# Shaping a nanobody against TsaE

TsaE is a bacterial protein that helps make the tRNA modification threonylcarbamoyladenosine. The site considered here spans strands, loops and a short helical stretch, with hydrophobic side chains bordered by acidic ones.

Target sequence: MEGEYIVDLEGLKKLAKDLARELKGNEVIFLIGDLGAGKTTFTRFLVEALKPKGEVNVTSPTFAVMNVYPTEKGEVYHADLYRVKNFDFTDFEGSGILIIEWADYLKDLKPDIVVEFEHLDENRRRVRIRRTH

Starting nanobody: QVKLQESGGGLVQPGGSLRLSCASSVPLSSFNIMGWYRQAPGKQRELVAGINRKGGTAYADSVKGRFTISRDDAKNTVFLQMNSLTTEDTAVYYCNALVFRGGENYHYWGQGTQVTVSS

The predicted pose of the binder on its target:
């Protein structure tokens, strides 16, 4: 499902569902975009589509940098680096699905999937999905 | 009830080493991630190192190569080996455990242990 999409909220949810079906349970996913561009909302839809074990509340991590969500495809580690200087997740790779918001300064961790968000207007976003191998 | 107790802090010269311990009142397998945070005076608390159930680790770039997080499940204890310390490592160090329960992520904190790096 690599490509560029112009979506509203329902379209974003559909993209997340489609991506979830392709995930094996060990991917590193970078979410790139400005505040309010849809990164955390996309993460919520993606975690929901991965069939969480019980009800989940997906929010941006705060002090802790990271949240975890158990799913049928394994654990999802959700990191938000907006307020945190450079951090090395290299040895965390392969432990589950790693979703990183604000990954601009990560040097040593290679993503499997990059999702880029651009705000177009109040209701629409441009979303570009690419695989790195 | 979950209790985390840090020990091993103290005064050390630059270039020295310390080993912090965090004893848990419950098995470490009860937690999804354990970690060490630190807070210097006037600064926000920052994540230093984390370790998950599978032994996967993550580090702040400022400590990578100098600090090592580890866990001993038989002793219900998480460690932070700190080598090549500098004055910029002076802070209160907090043990933290993250658990997913009932749809939410919960953090448990120790009371902290002071590390002071000074000539």

All structures and effects on binding come from computation, not measurement. Residues are numbered sequentially along each chain, not by an antibody scheme. Each step mutates the parent, meaning the best design so far.

## 1. Asn52 to Trp

What happens when the binder's Asn52, in CDR2, becomes Trp? The modelled interaction gets much weaker. Asn52 touches target Phe92 and hydrogen-bonds to target Ser95, whereas the variant has no reliable pose. The indole is probably too bulky.

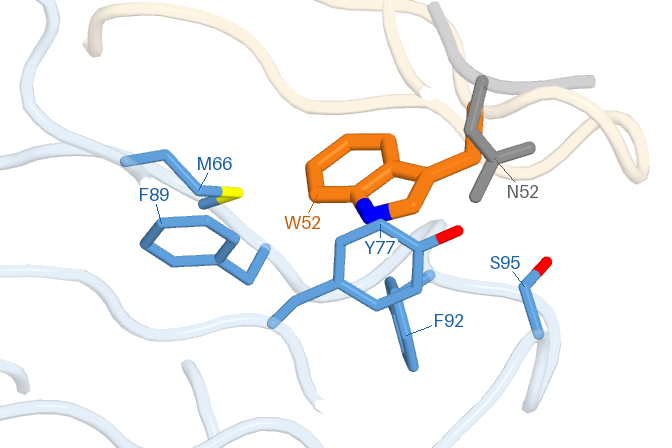
Asn52 to Trp, with the old side chain gray, the new one orange, and target residues including Tyr77, Phe92 and Ser95 blue. In every panel, a dashed line is a polar contact in that particular model; only those that persist from model to model count as bonds in the text.

## 2. Ala58 to Asn

How does Ala58 to Asn, also in CDR2, fare? The predicted effect is strongly negative. Alanine meets target Phe87, Phe89 and Phe92. The variant cannot be placed confidently, but a polar amide plausibly suits these rings poorly.

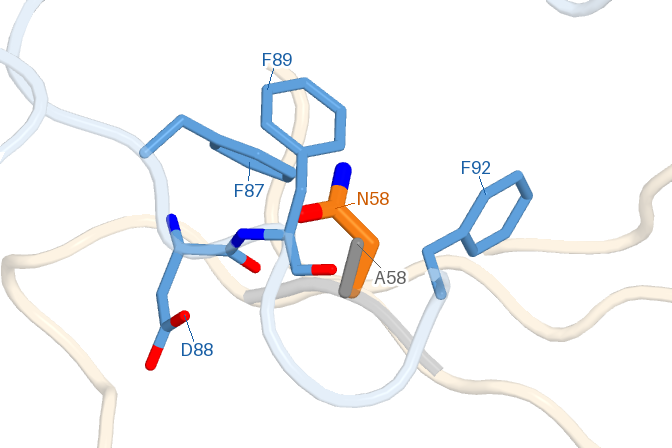
Ala58 to Asn, overlaid on the parent's pose beside target Phe87, Phe89 and Phe92.

## 3. Thr57 to Trp

What about its neighbor, Thr57 to Trp? This greatly weakens the modelled interaction. Thr57 makes a backbone hydrogen bond with target Phe92. A large ring might disturb that pairing, though no dependable structure emerges to show it.

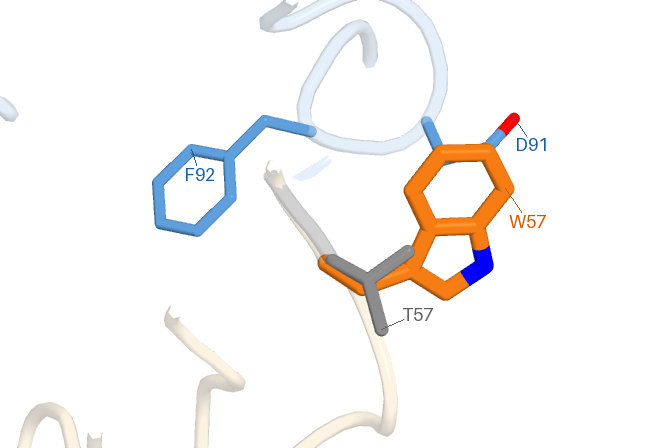
Thr57 to Trp, overlaid on the parent's pose near target Asp91 and Phe92.

## 4. Asn52 to Tyr

What does Asn52 to Tyr do? Its predicted effect is strongly negative, and the pose is uncertain. As with tryptophan, the space beside target Phe92 and Ser95 seems too tight for a ring.

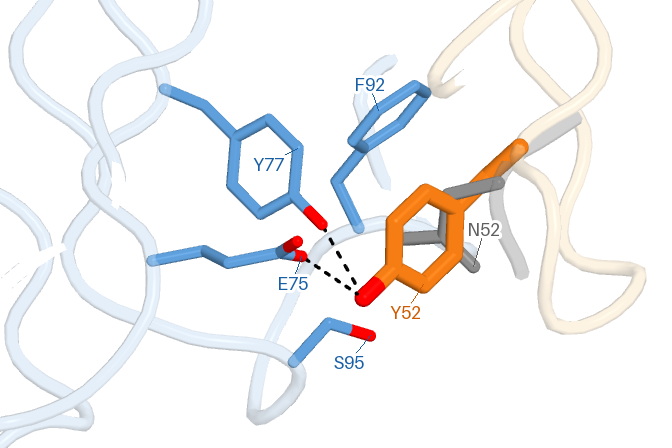
Asn52 to Tyr among target Glu75, Tyr77, Phe92 and Ser95.

## 5. Phe100 to Met

In CDR3, what follows from Phe100 to Met? The modelled interaction gets weaker. Both side chains reach target Val56, Val68, Tyr69 and Pro70, so those contacts do not explain the loss. Elsewhere, binder Thr57 gains a hydrogen bond to target Asp91, while binder Asp61 nears the like-charged target Asp108.

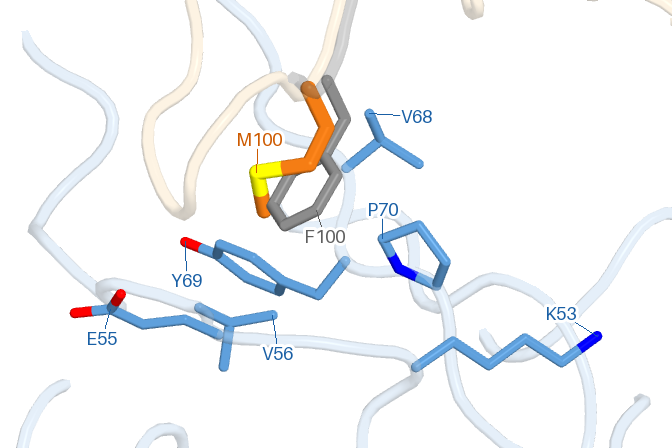
Phe100 to Met with target Val56, Val68, Tyr69 and Pro70.

## 6. Thr57 to Ala and Phe100 to Val

What if Thr57 to Ala accompanies Phe100 to Val? Together they have a negative predicted effect. Ala57 keeps the backbone bond to target Phe92 and adds one to Asp91. Val100 still touches target Val68 and Pro70 but loses Val56 and Tyr69. Its shorter reach may matter, although the mutations are not tested separately.

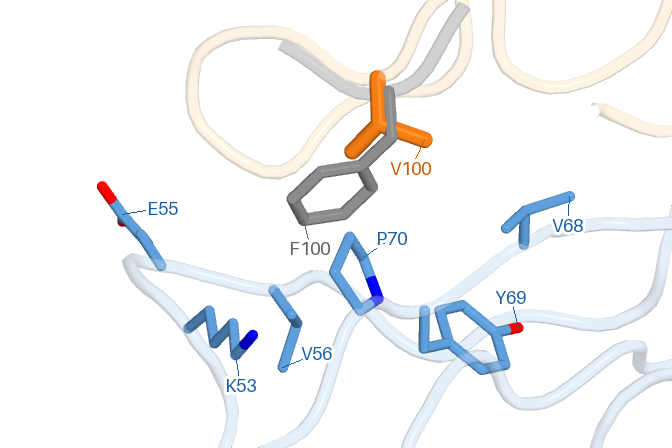
Phe100 to Val with target Val56, Val68, Tyr69 and Pro70.

## 7. Gly56 to Tyr

How does CDR2 respond to Gly56 to Tyr? The modelled interaction gets stronger, and this design becomes the parent. Glycine only grazes the target, while tyrosine lies against its Phe92, Gly94 and Ser95, apparently covering unused surface. Binder Asn52 also gains a hydrogen bond to target Tyr77, though binder Ile33 loses touch with Phe92.

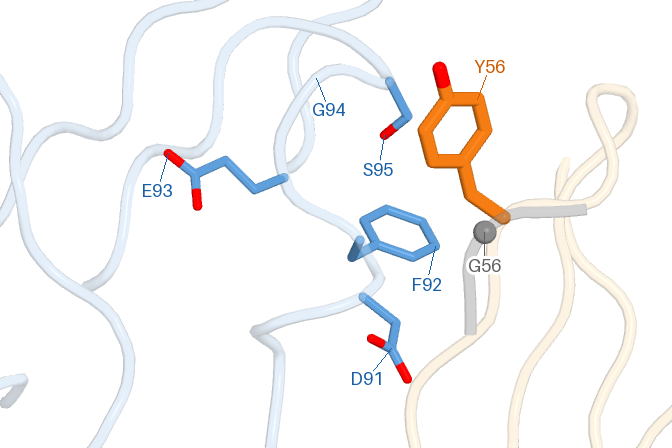
Gly56 to Tyr along target Asp91 through Ser95.

## 8. Ile33 to Gln and Tyr56 to Ala

What comes of pairing Ile33 to Gln, in CDR1, with Tyr56 to Ala? The result is a much weaker modelled interaction. Gln33 only brushes target Met66 and Tyr77, where isoleucine rests. Ala56 touches target Asp91 and Phe92 but gives up Gly94 and Ser95, and binder Thr57 loses its backbone bond to Phe92. Either mutation could contribute.

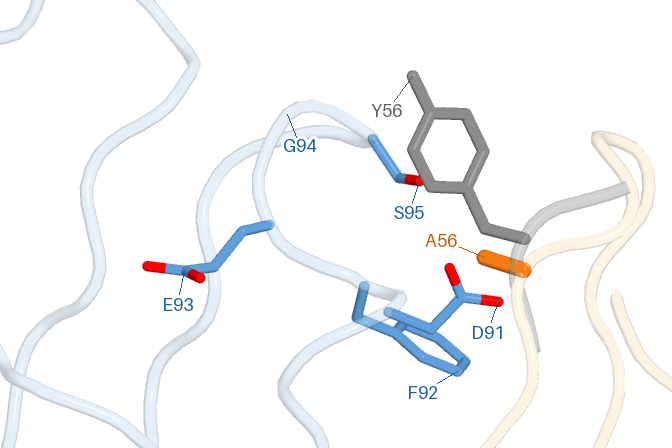
Tyr56 to Ala along target Asp91 through Ser95.

## 9. Ile33 to Val and Phe100 to His

And Ile33 to Val with Phe100 to His? The predicted effect is negative. Val33 keeps target Tyr77 but loses Met66. His100 hydrogen-bonds to the backbone of target Glu55 and Val68, yet loses the packing against Val68 and Tyr69. The new polar bonds seem not to repay the combined loss of nonpolar contact.

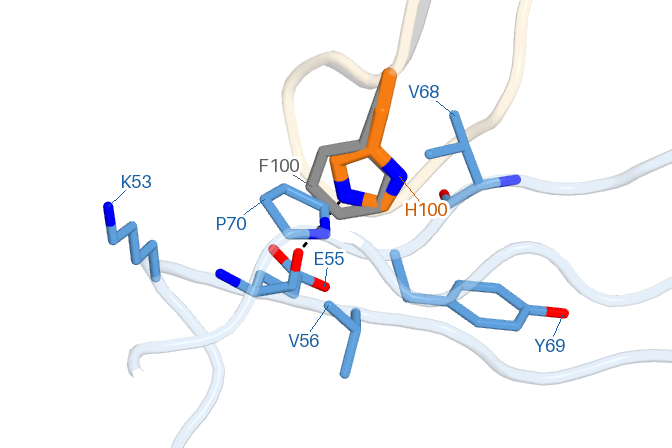
Phe100 to His with target Glu55, Val56, Val68, Tyr69 and Pro70.

## 10. Gly103 to Tyr

Which way does Gly103 to Tyr, in CDR3, move the design? The modelled interaction becomes far weaker. Gly103 pairs backbone to backbone with target Asn57, and the variant finds no convincing pose. The loop may need glycine's flexibility or small size.

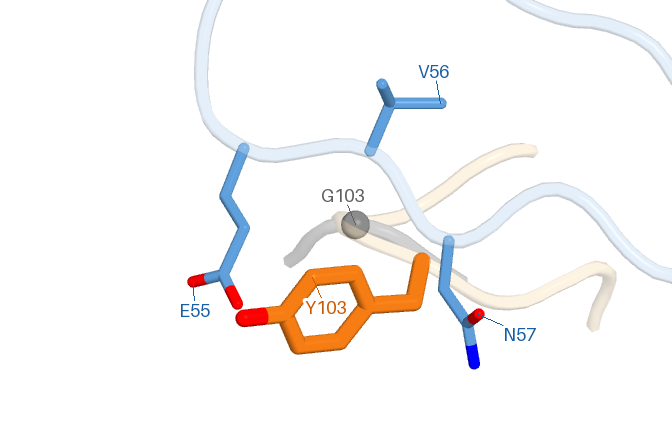
Gly103 to Tyr, overlaid on the parent's pose near target Glu55, Val56 and Asn57.

## 11. Asn52 to Asp

What is the effect of Asn52 to Asp? It is predicted to be strongly negative. The parent's Asn52 hydrogen-bonds to target Tyr77 and touches Phe92, while the variant's placement is unreliable. Since size hardly changes, a charge in this partly hydrophobic spot is the likely problem.

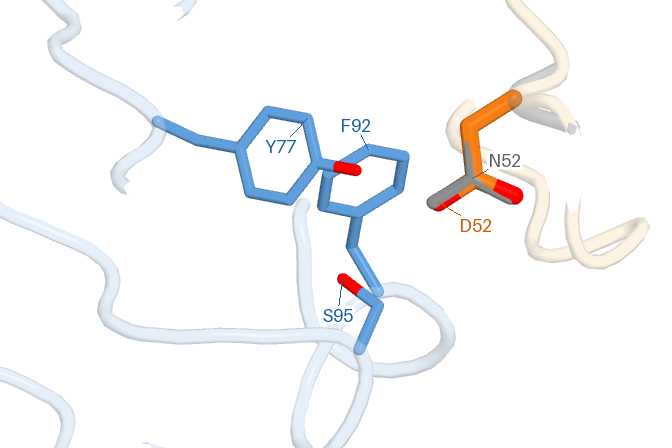
Asn52 to Asp, overlaid on the parent's pose beside target Tyr77, Phe92 and Ser95.

## 12. Tyr59 to Arg and Tyr106 to Val

How do Tyr59 to Arg in CDR2 and Tyr106 to Val in CDR3 fare together? The predicted effect is positive, and both carry forward. Arg59 keeps the backbone bond to target Asp88 and forms a salt bridge with target Asp91, which loses its bridge to binder Lys64. Position 106 has no consistent target contact before or after. Arginine's charge offers an explanation, but neither mutation is isolated.

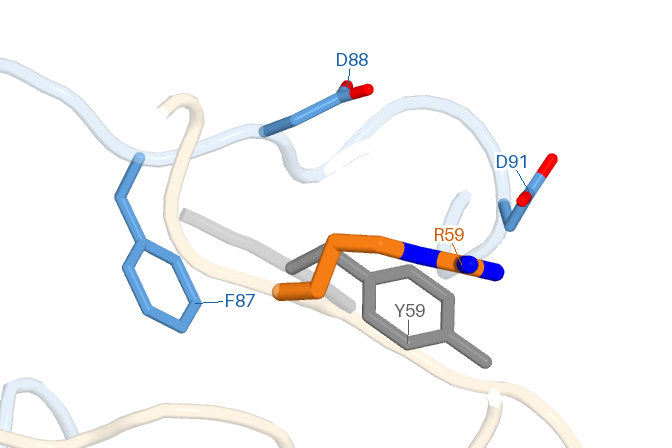
Tyr59 to Arg with target Phe87, Asp88 and Asp91.

## 13. Leu98 to Phe

What does Leu98 to Phe bring to CDR3? It makes the modelled interaction much weaker. Both residues touch target Val68, while binder Asn105 stops packing against it. Crowding is possible, but this small contact change hardly explains so large a loss.

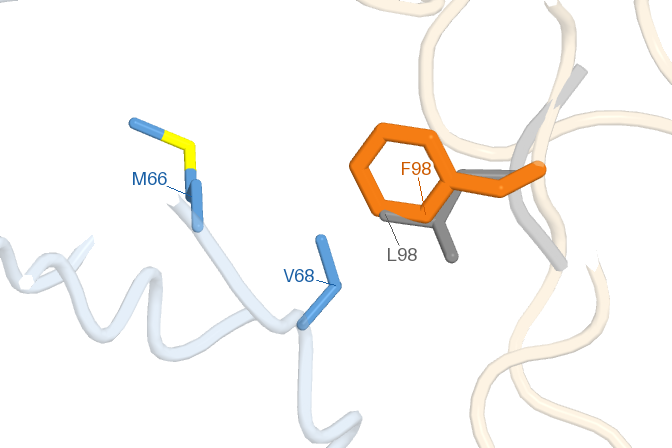
Leu98 to Phe beside target Met66 and Val68.

## 14. Asn52 to Val

Where does Asn52 to Val lead? The modelled interaction is about unchanged, so the parent stays. Valine gives up hydrogen bonds to target Tyr77 and Ser95 but nestles against Tyr77 and Phe92, amid gains and losses elsewhere. Those bonds appear dispensable if the side chain stays compact and neutral.

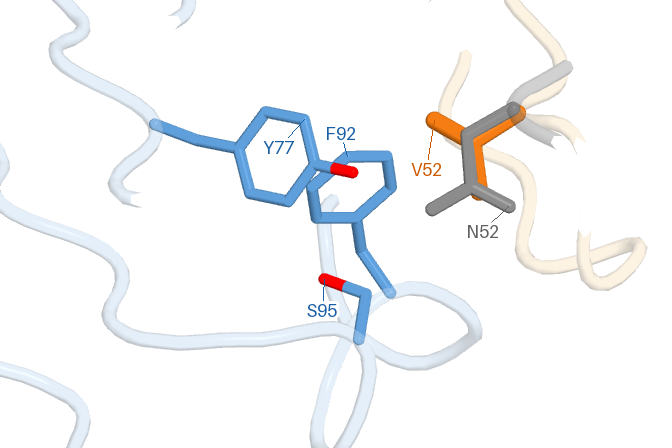
Asn52 to Val with target Tyr77, Phe92 and Ser95.

## 15. Ala58 to Tyr

What happens with Ala58 to Tyr? The modelled interaction strengthens, giving a new parent. Tyrosine keeps target Phe89 and Phe92 and trades Phe87 for Met66, while binder Arg59 adds a salt bridge to target Asp88. Set beside step 2, this suggests the patch has room for a ring but dislikes a small polar amide.

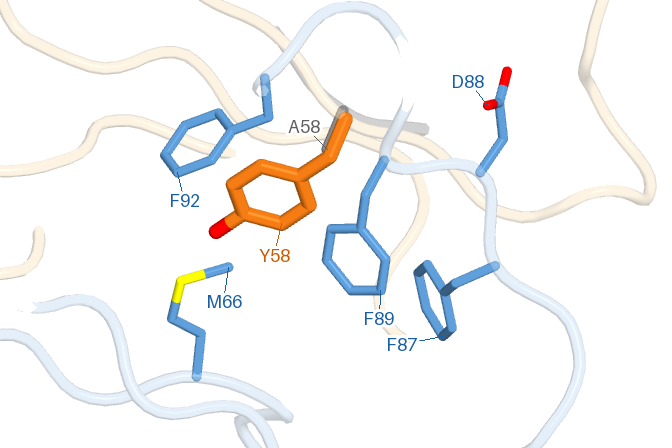
Ala58 to Tyr among target Met66, Phe87, Phe89 and Phe92.

## 16. Ile33 to Glu and Arg59 to Gln

How about Ile33 to Glu with Arg59 to Gln? The predicted effect is strongly negative, with no trustworthy pose. Glutamate would put a charge against target Met66 and Tyr77, and glutamine cannot keep the salt bridges to target Asp88 and Asp91. Either or both could be responsible.

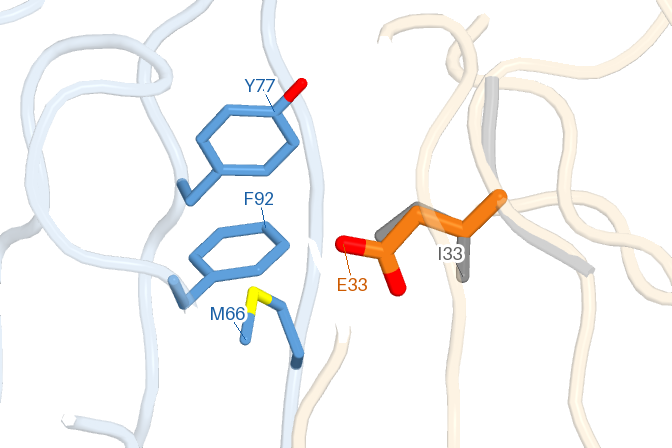
Ile33 to Glu, overlaid on the parent's pose near target Met66, Tyr77 and Phe92.

## What TsaE wants from a binder

The best design comes from step 15 and carries Gly56 to Tyr, Ala58 to Tyr, Tyr59 to Arg and Tyr106 to Val. Its modelled interaction is much stronger than the starting design's, and its interface is confidently predicted.

Final sequence: QVKLQESGGGLVQPGGSLRLSCASSVPLSSFNIMGWYRQAPGKQRELVAGINRKGYTYRADSVKGRFTISRDDAKNTVFLQMNSLTTEDTAVYYCNALVFRGGENVHYWGQGTQVTVSS

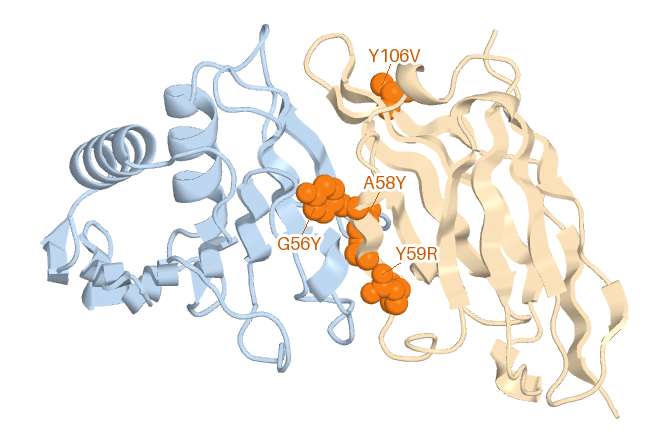
The final complex, with the target pale blue, the binder pale orange and the mutated side chains as orange spheres.

The predictions favor a CDR2 with aromatic side chains at 56 and 58, around target Phe92, and a compact, uncharged residue at 52. They also support arginine at 59, facing target Asp88 and Asp91, although its gain comes together with Val106.

Elsewhere in the binder, they favor keeping Phe100 and Leu98 against target Val68, Gly103 beside target Asn57, and probably the hydrophobic Ile33, which is only ever mutated alongside another residue. They argue against large rings at 52, 57, 98 and 103, a negative charge at 52, and a small polar amide at 58.